Side-chain substitutions in an antibody Fv against a bacterial SnoaL-like protein

A glutamate at the end of a helix marked the site studied on the target, a bacterial SnoaL-like domain-containing protein. A loop carrying a proline followed it, and a second loop with an aspartate lay nearby. The binder was an antibody Fv. Every structure and outcome described here came from a model's prediction, not from an experiment.

Target sequence: MNMNADGETAVGVVREFWRLMGTNDFHAVAAVLAEDFVLDWPQSNERIRGARNFAVLNSEYPAHGPWTFAIGRLVGGEGQAVSDVSVTDGVQQARAISFFTVVHRKITRIVEFWPEPYAAPYDRSHLVERID

Starting Fv sequences: VH: EVQLVESGAEVKKPGSSVKVSCKASGGTSNFYFISWVRQAPGQGLEWMGRILVVYDTTRYAQKFQGRVTITADESTSTAYMELSSLRSEDTAVYYCARRDAKNKSHALDYWGQGTTVTVSS VL: QSALTQPASVSGSLGQSVTISCTGTSSNIGPNGLVSWYQQHPGKAPNLMIYDSNRASGVSNRFSGSKSGNTASLTISGLQAEDEADYYCSSFTLRRGRVFGGGTKLTVL

Predicted complex (target, then binder):
């Protein structure tokens, strides 16, 4: 196995990030985070600075069971990667859309969104159809 | 296999401080919380605060904010709780309790034997 | 003065079932509260029995926990003499932190 392209390296690092998240040992995730790591949540205008705060925040967030993370899509190029991940604790369901910057095999930045369902704003059924 | 051993009983005067220790052994991870919970004679359990040991980050119950200080020494696997400005109503058994930081339910799964602190004039 | 309300005492006969209630508000139990139950024998430290809907390791399947609205319940079936103890509920939420109920003394008749 040979990881020679920045995109392949970034995808590999991000896949390891989600594997570590799946252990729910958020302290262990620091192994793939840079010392100057930040995570931005634009939807709430918040930034997590550093692996320490990342681990504390995730360890404090309550759940009905262990969090599981299922990668639906993961694509990368040029030290960047984007993942679409389904998240559940066995009761709650969510999606995380995360944009990663990877430098020297460490994640330096994540920009992350937690999309929520919304009702169609008006009747446009003549132009669209249901997915399911 | 996780064991928590607390320091011995203490008798204190009003207005003084007490510092109780809680030594952890037997675990495989340094990624855990230590909470302090007290119980006055004939009364229920009262959560005081907690520390995430590896990161030395604390949270205190509002009632004790300003009087309680929780610290840890990771090298000796020992957490400490210091309660200042003691009053007679602080007479209680003080328990330490552990939560694995991977345990998302926030359940306190290991408890120390308790330290009796008596505040009398 | 407890944030969670439990009956002061309950009793049941050997072999019967009892249920201990723990009532709070939407801010400490509600949909976001994680409830756990602790058993305490006289002179001993508390022991974790139930967390959310799960039994702690080594706890008999005679113990079960549930939650509906702002009330959590501990049910003990097939009562045995060693079940006589004090029982505390506790909840954790991000906003309120951890709180305990006032405790319930279970007497086995």
């Amino acid at each position: 196995m040979n990881m020679n392209a920045d995109g392949e390296t970034a995808v590999g690092v991000v896949r390891e990030f989600w594997r570590l998240m799946g252990t729910n040992d958020f302290h262990a995730v620091a192994a793939v985070l840079a010392e100057d790591f930040v995570l931005d949540w634009p939807q709430s205008n918040e930034r997590i600075r550093g692996a320490r705060n990342f681990a504390v925040l995730n360890s404090e967030y309550p759940a009905h069971g262990p969090w599981t993370f299922a990668i639906g899509r993961l694509v990368g190029g040029e030290g960047q990667a984007v993942s679409d991940v389904s998240v559940t604790d066995g009761v709650q369901q969510a999606r995380a859309i995360s944009f990663f910057t990877v430098v020297h095999r460490k994640i330096t930045r994540i920009v992350e969104f937690w999309p929520e369902p919304y009702a169609a704003p008006y009747d446009r059924s003549h132009l669209v159809e249901r997915i399911d | 296999e996780v064991q928590l051993v607390e320091s011995g009983a203490e008798v204190k005067k009003p207005g003084s401080s007490v510092k109780v220790s809680c030594k952890a052994s037997g675990g495989t991870s340094n990624f855990y919380f230590i909470s302090w919970v007290r119980q006055a004679p004939g009364q229920g359990l009262e959560w005081m605060g907690r520390i995430l040991v590896v990161y030395d980050t604390t949270r205190y119950a509002q009632k004790f904010q300003g009087r309680v200080t929780i610290t840890a020494d990771e090298s000796t696997s020992t957490a400490y709780m210091e309660l200042s400005s003691l009053r007679s109503e602080d007479t209680a058994v003080y328990y330490c309790a552990r939560r694995d930081a991977k345990n998302k339910s926030h359940a306190l799964d290991y408890w120390g034997q308790g330290t009796t602190v008596t505040v009398s004039s | 003065q407890s944030a969670l309300t439990q009956p002061a005492s309950v009793s049941g006969s050997l072999g019967q079932s009892v249920t201990i209630s723990c009532t709070g508000t939407s801010s400490n139990i509600g949909p976001n509260g994680l409830v756990s139950w602790y058993q305490q024998h006289p002179g001993k430290a508390p022991n974790l029995m139930i967390y959310d809907s799960n039994r702690a390791s080594g706890v008999s399947n005679r113990f079960s926990g549930s939650k509906s609205g702002n009330t959590a319940s501990l049910t003990i079936s097939g009562l045995q003499a060693e079940d006589e103890a004090d029982y505390y509920c506790s909840s954790f939420t991000l906003r309120r932190g951890r709180v305990f109920g006032g405790g319930t003394k279970l007497t086995v008749l």

Residues were numbered sequentially along each chain, not by an antibody scheme. At the start, the heavy-chain CDR loops covered target Asn24 to His27, the helix ending at Glu60 and the loop beyond it, where the light chain also met target Pro62. Each design was compared with the best so far, called the working design.

The first design carried heavy-chain K102N in CDR-H3, where the lysine had rested against target Asn24 and Asp25. The predicted binding verdict for K102N was a worsening, and the lysine was kept. The variant could not be placed reliably on the target. Asparagine is shorter and uncharged, so it may have lacked both the reach to that loop and an attraction to target Asp25.

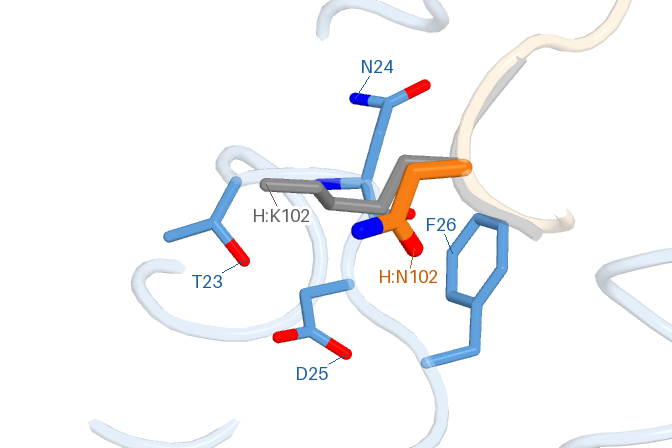
Heavy-chain K102N, with the old side chain in gray, the new one in orange and target Thr23, Asn24, Asp25 and Phe26 in blue. These views use one predicted model apiece and draw its polar contacts as dashes; some don't hold up in repeat predictions, and the text doesn't count them.

Heavy-chain A101F replaced the neighbouring alanine, which had only grazed target Ser59. Upon A101F, the complex was predicted to form less readily, and the substitution was dropped. No dependable structure emerged. One plausible explanation was that a phenyl ring needed more room than this part of CDR-H3 offered.

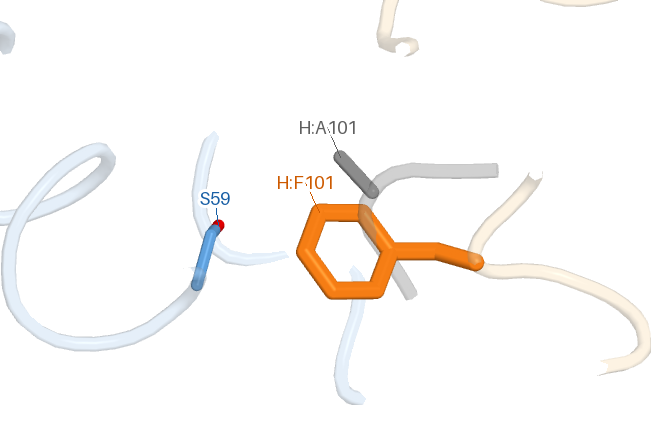
Heavy-chain A101F, laid onto the working design's pose, beside target Ser59.

The next design combined heavy-chain K102R with light-chain L34V in CDR-L1. The lysine had touched target Asn24 and Asp25, and the leucine target Pro62 and Ala63. Together, the substitutions made the Fv bind far better in the prediction, and this became the working design. Both new residues kept the same partners, while light-chain Pro31 gained a backbone hydrogen bond to target His64 and light-chain Phe92 came against target Pro62. The smaller valine may have let the light chain settle closer, and arginine's broad charged group may have suited target Asp25, but neither substitution could be credited alone.

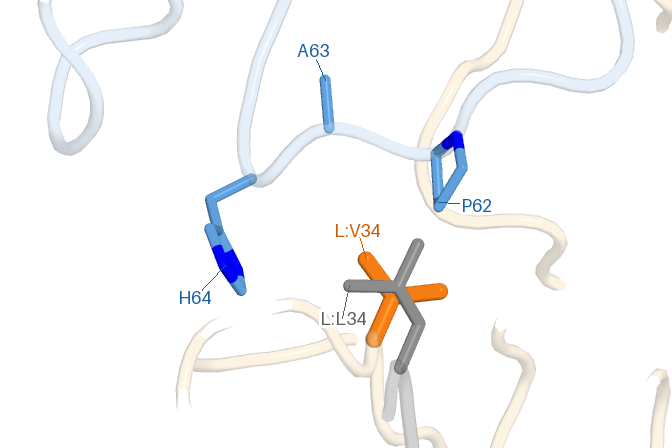
Light-chain L34V beside target Pro62, Ala63 and His64.

Heavy-chain F31A in CDR-H1 and light-chain F92I in CDR-L3 were examined together. The heavy-chain ring had lain against target Asp25 and His27, and the light-chain ring against target Pro62. Predicted binding was greatly diminished by the pair, and neither was retained. The arrangement of the complex was uncertain. Removing aromatic surface from both sides of the site probably cost packing, although the share of each substitution was unresolved.

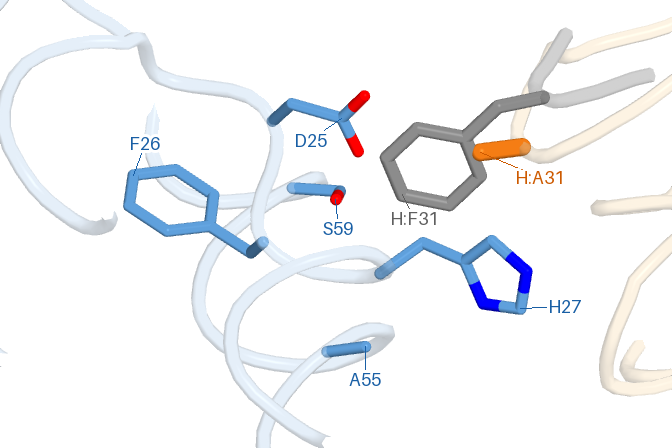
Heavy-chain F31A, laid onto the working design's pose, near target Asp25, Phe26 and His27.

Light-chain F92K then changed only the ring that met target Pro62. Its effect on modelled binding was strongly negative, and the phenylalanine stayed. No trustworthy placement was obtained for the variant. Aromatic faces pack well against proline, and a flexible, charged lysine was probably a poor replacement for that surface.

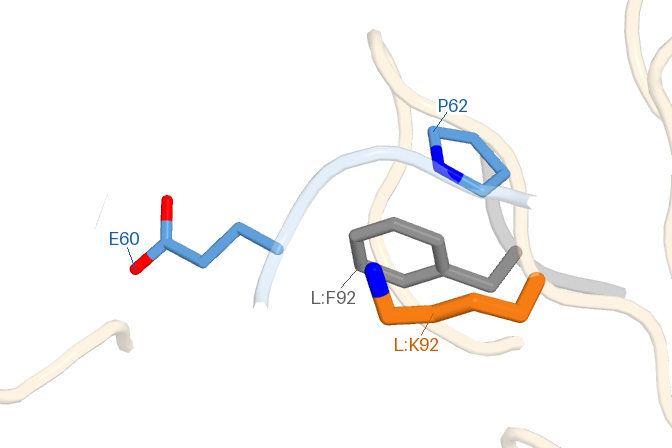
Light-chain F92K beside target Glu60 and Pro62.

Another design paired heavy-chain R50V in CDR-H2 with light-chain G33I in CDR-L1. The arginine had formed a salt bridge with target Glu60, while the glycine had scarcely reached target His64. The computed verdict was that binding worsened, so the pair was set aside. The valine had no lasting target contact, and the isoleucine still only brushed target His64. Heavy-chain Phe33 and Thr57 gained packing with target Glu60 and Val56, respectively, and light-chain Asn32 with target Gln92, but light-chain Val34 left target Pro62. The missing salt bridge, the added bulk in CDR-L1 or both could have been responsible.

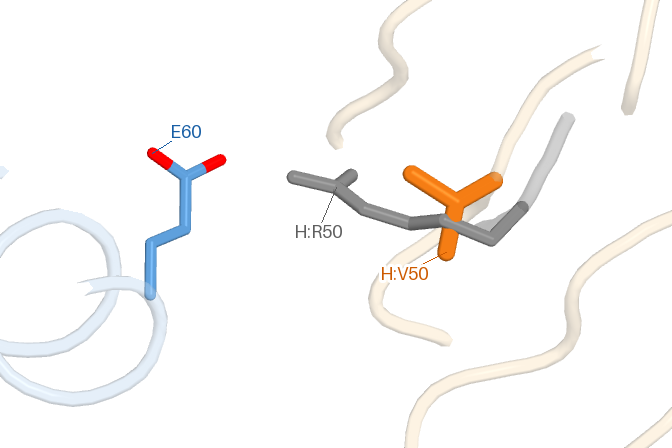
Heavy-chain R50V beside target Glu60.

Heavy-chain R102T replaced the arginine lying along target Asn24 and Asp25. Upon this substitution, the complex was expected to form less readily, and the arginine was kept. Threonine touched the same residues, so the contacts alone did not explain the decline. Taken with K102N, the result suggested that a long, positively charged side chain suited the region around target Asp25 better than a short, neutral one.

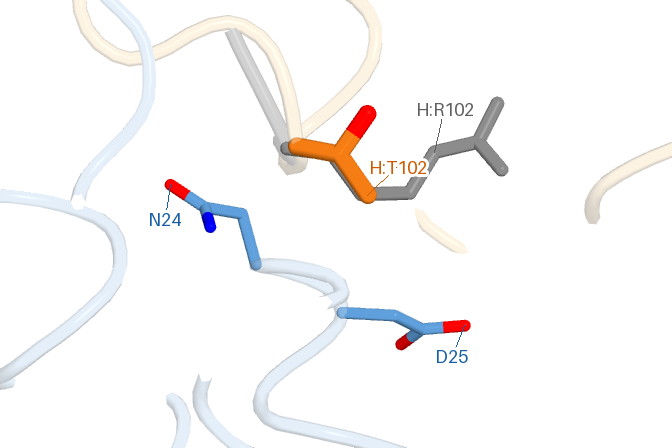
Heavy-chain R102T beside target Asn24 and Asp25.

Light-chain G33I was next made alone, at the glycine on the fringe of target His64. It made the Fv bind worse in the model and was not carried forward. The isoleucine hardly engaged the target, while light-chain Val34 shifted from target Pro62 and Ala63 to His64, and light-chain Phe92 lost target Pro62. Heavy-chain Lys104 gained contact with target Ser59. A branched residue in place of glycine may have reshaped CDR-L1 and loosened packing around the proline. The earlier paired decline therefore could not be assigned to heavy-chain R50V.

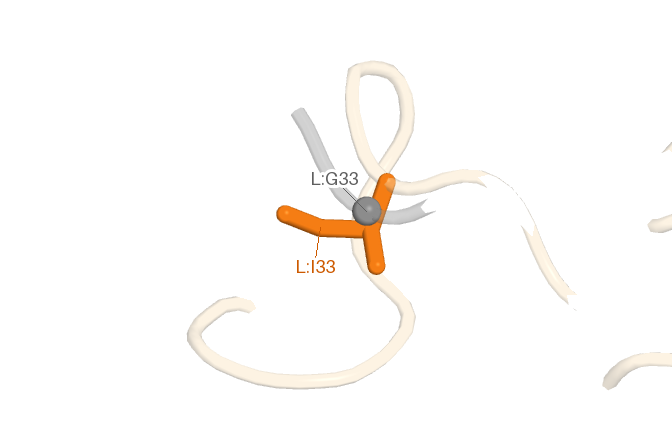
Light-chain G33I, with no target residue close enough to be drawn.

Heavy-chain T57S was examined in CDR-H2, where the threonine had made only glancing contact with target Arg52 and Val56. Predicted binding was enhanced by it, and it joined the working design. The serine packed against target Val56. Losing a methyl group while keeping the hydroxyl may have allowed a closer fit to the helix.

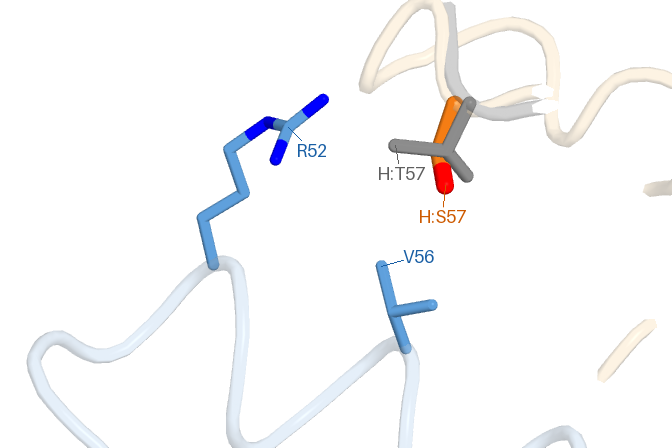
Heavy-chain T57S beside target Arg52 and Val56.

Heavy-chain F31Y added a hydroxyl to the ring that now contacted target Asp25, Phe26 and His27. The effect on computed binding was about neutral, and the working design kept phenylalanine. Tyrosine lay against target Asp25, His27 and Ser59, with hydrogen bonds to Ser59 and the backbone of Phe26. These bonds may only have repaid the cost of taking the polar groups out of water.

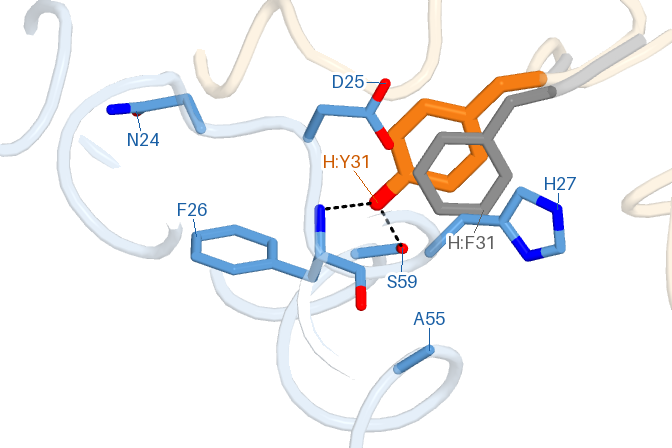
Heavy-chain F31Y among target Asp25, Phe26, His27 and Ser59.

Heavy-chain R59L replaced a CDR-H2 arginine that formed a salt bridge with target Glu60 in the working design. The verdict on predicted binding was a large worsening, and the arginine remained. Leucine found no stable partner on the target. Heavy-chain Phe33 picked up target Glu60 and light-chain Val34 picked up target His64, but light-chain Val34 and Phe92 both lost target Pro62. The charge pair may thus have helped to position the neighbouring light chain as well.

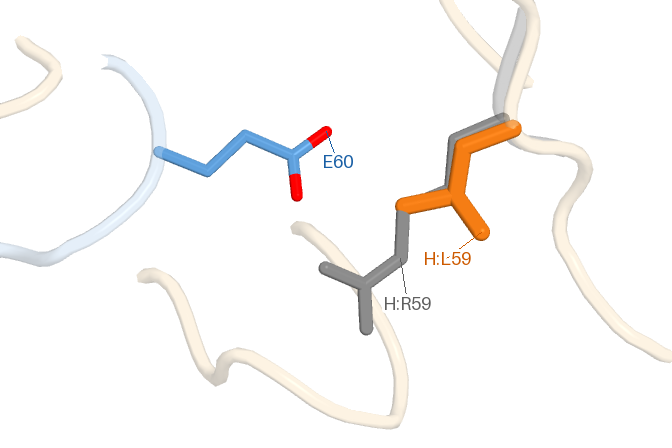
Heavy-chain R59L beside target Glu60.

Heavy-chain Y55K altered a CDR-H2 tyrosine nestled among target His27, Arg52, Ala55 and Val56, with a hydrogen bond to His27 and a backbone hydrogen bond to Arg52. Upon Y55K, the complex was predicted to form far less readily, and the substitution was discarded. The model gave no reliable binding geometry. Lysine probably could not fill the space of the ring, and its charge may have been unfavorable near target Arg52.

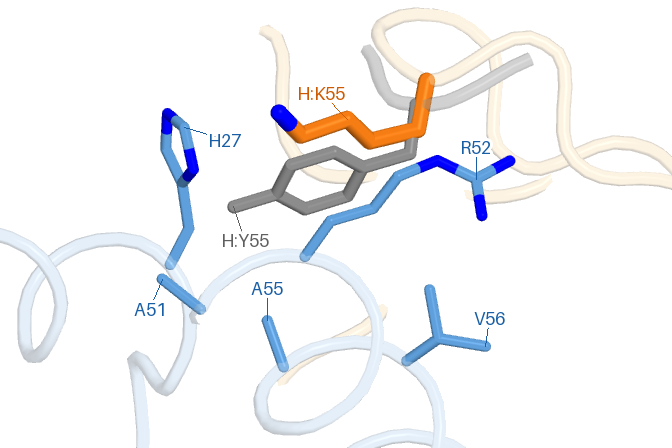
Heavy-chain Y55K, laid onto the working design's pose, among target His27, Arg52, Ala55 and Val56.

Heavy-chain H106P changed a CDR-H3 histidine that had touched target Glu60 and Pro62 and hydrogen-bonded to the Glu60 backbone. It was predicted to make the Fv bind worse and was not adopted. The proline merely skimmed target Pro62 and Ala63. Heavy-chain Lys104 also lost its packing with target Phe26 and Ala63 and its backbone hydrogen bond to Ala63. Proline could not supply the histidine's hydrogen bond, and its rigid ring may have distorted the loop.

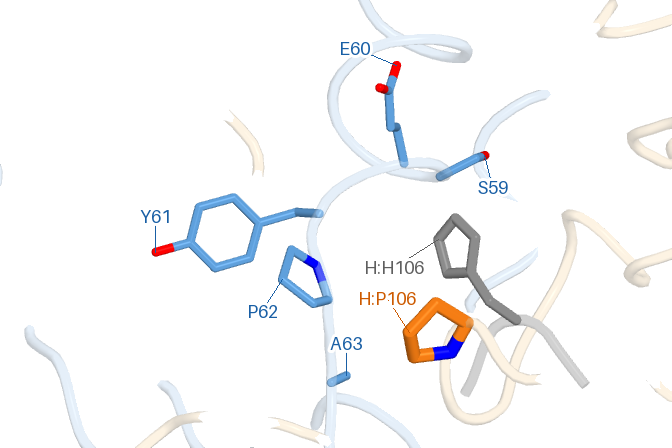
Heavy-chain H106P beside target Glu60, Tyr61, Pro62 and Ala63.

Light-chain R96P was examined in CDR-L3, where the arginine had no persistent contact with the target. Modelled binding was essentially unaffected by it, and the working design was left as it was. The proline likewise made no lasting contact, which probably explained why so different a side chain was tolerated.

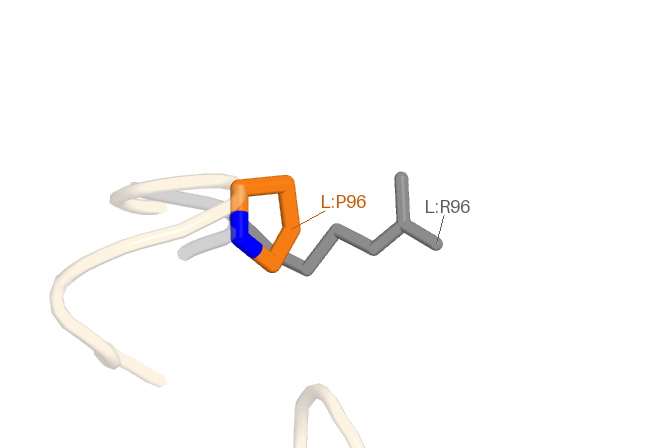
Light-chain R96P, with no target residue near enough to be shown.

Heavy-chain K104R replaced a CDR-H3 lysine that lay against target Phe26, Ala63 and Trp67 and shared a backbone-to-backbone hydrogen bond with Ala63. The effect on predicted binding was positive, and K104R entered the working design. Arginine preserved those contacts, added packing with target Ser59, Tyr61 and Pro62, and hydrogen-bonded to target Asn24 and the backbone of Asn58. Light-chain Leu94 lost contact with target Glu60. The flat guanidinium group probably filled this partly aromatic recess more fully while reaching its polar rim.

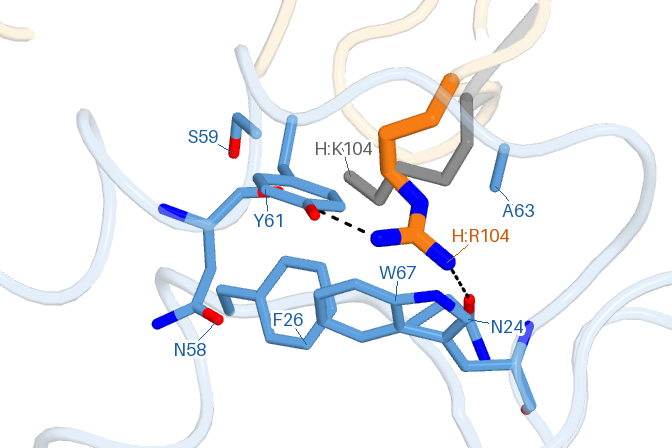
Heavy-chain K104R among target Asn24, Phe26, Asn58, Tyr61, Ala63 and Trp67.

The best design overall carried heavy-chain T57S, K102R and K104R with light-chain L34V. It was predicted to bind far better than the starting Fv. Its interface was modelled with confidence and also included a hydrogen bond from light-chain Asp52 to target His64.

Final Fv sequences: VH: EVQLVESGAEVKKPGSSVKVSCKASGGTSNFYFISWVRQAPGQGLEWMGRILVVYDSTRYAQKFQGRVTITADESTSTAYMELSSLRSEDTAVYYCARRDARNRSHALDYWGQGTTVTVSS VL: QSALTQPASVSGSLGQSVTISCTGTSSNIGPNGVVSWYQQHPGKAPNLMIYDSNRASGVSNRFSGSKSGNTASLTISGLQAEDEADYYCSSFTLRRGRVFGGGTKLTVL

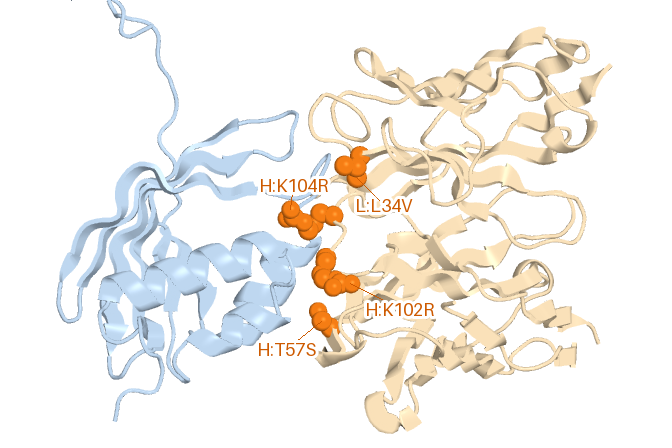
The whole final complex, with the target in pale blue, the binder in pale orange and the side chains that differ from the start as orange spheres.

For this target, the predictions favored long, positively charged heavy-chain residues: Arg104 between target Phe26 and Trp67, Arg102 beside target Asp25, and Arg59 near target Glu60. The salt bridge to that glutamate in the final complex came from heavy-chain Arg50, whose contribution was never isolated. They also favored rings, with heavy-chain Tyr55 against target His27 and the helix, and light-chain Phe92 and heavy-chain His106 against target Pro62. Phenylalanine and tyrosine served about equally at heavy-chain position 31. Small residues were preferred at heavy-chain positions 57 and 101 and light-chain position 33, while light-chain Val34 was supported only in combination with heavy-chain Arg102. The predictions argued against adding bulk at the small positions, putting lysine in place of the contacting aromatics, trading the favored positive charges for shorter neutral side chains, and placing proline where CDR-H3 hydrogen-bonded to the target.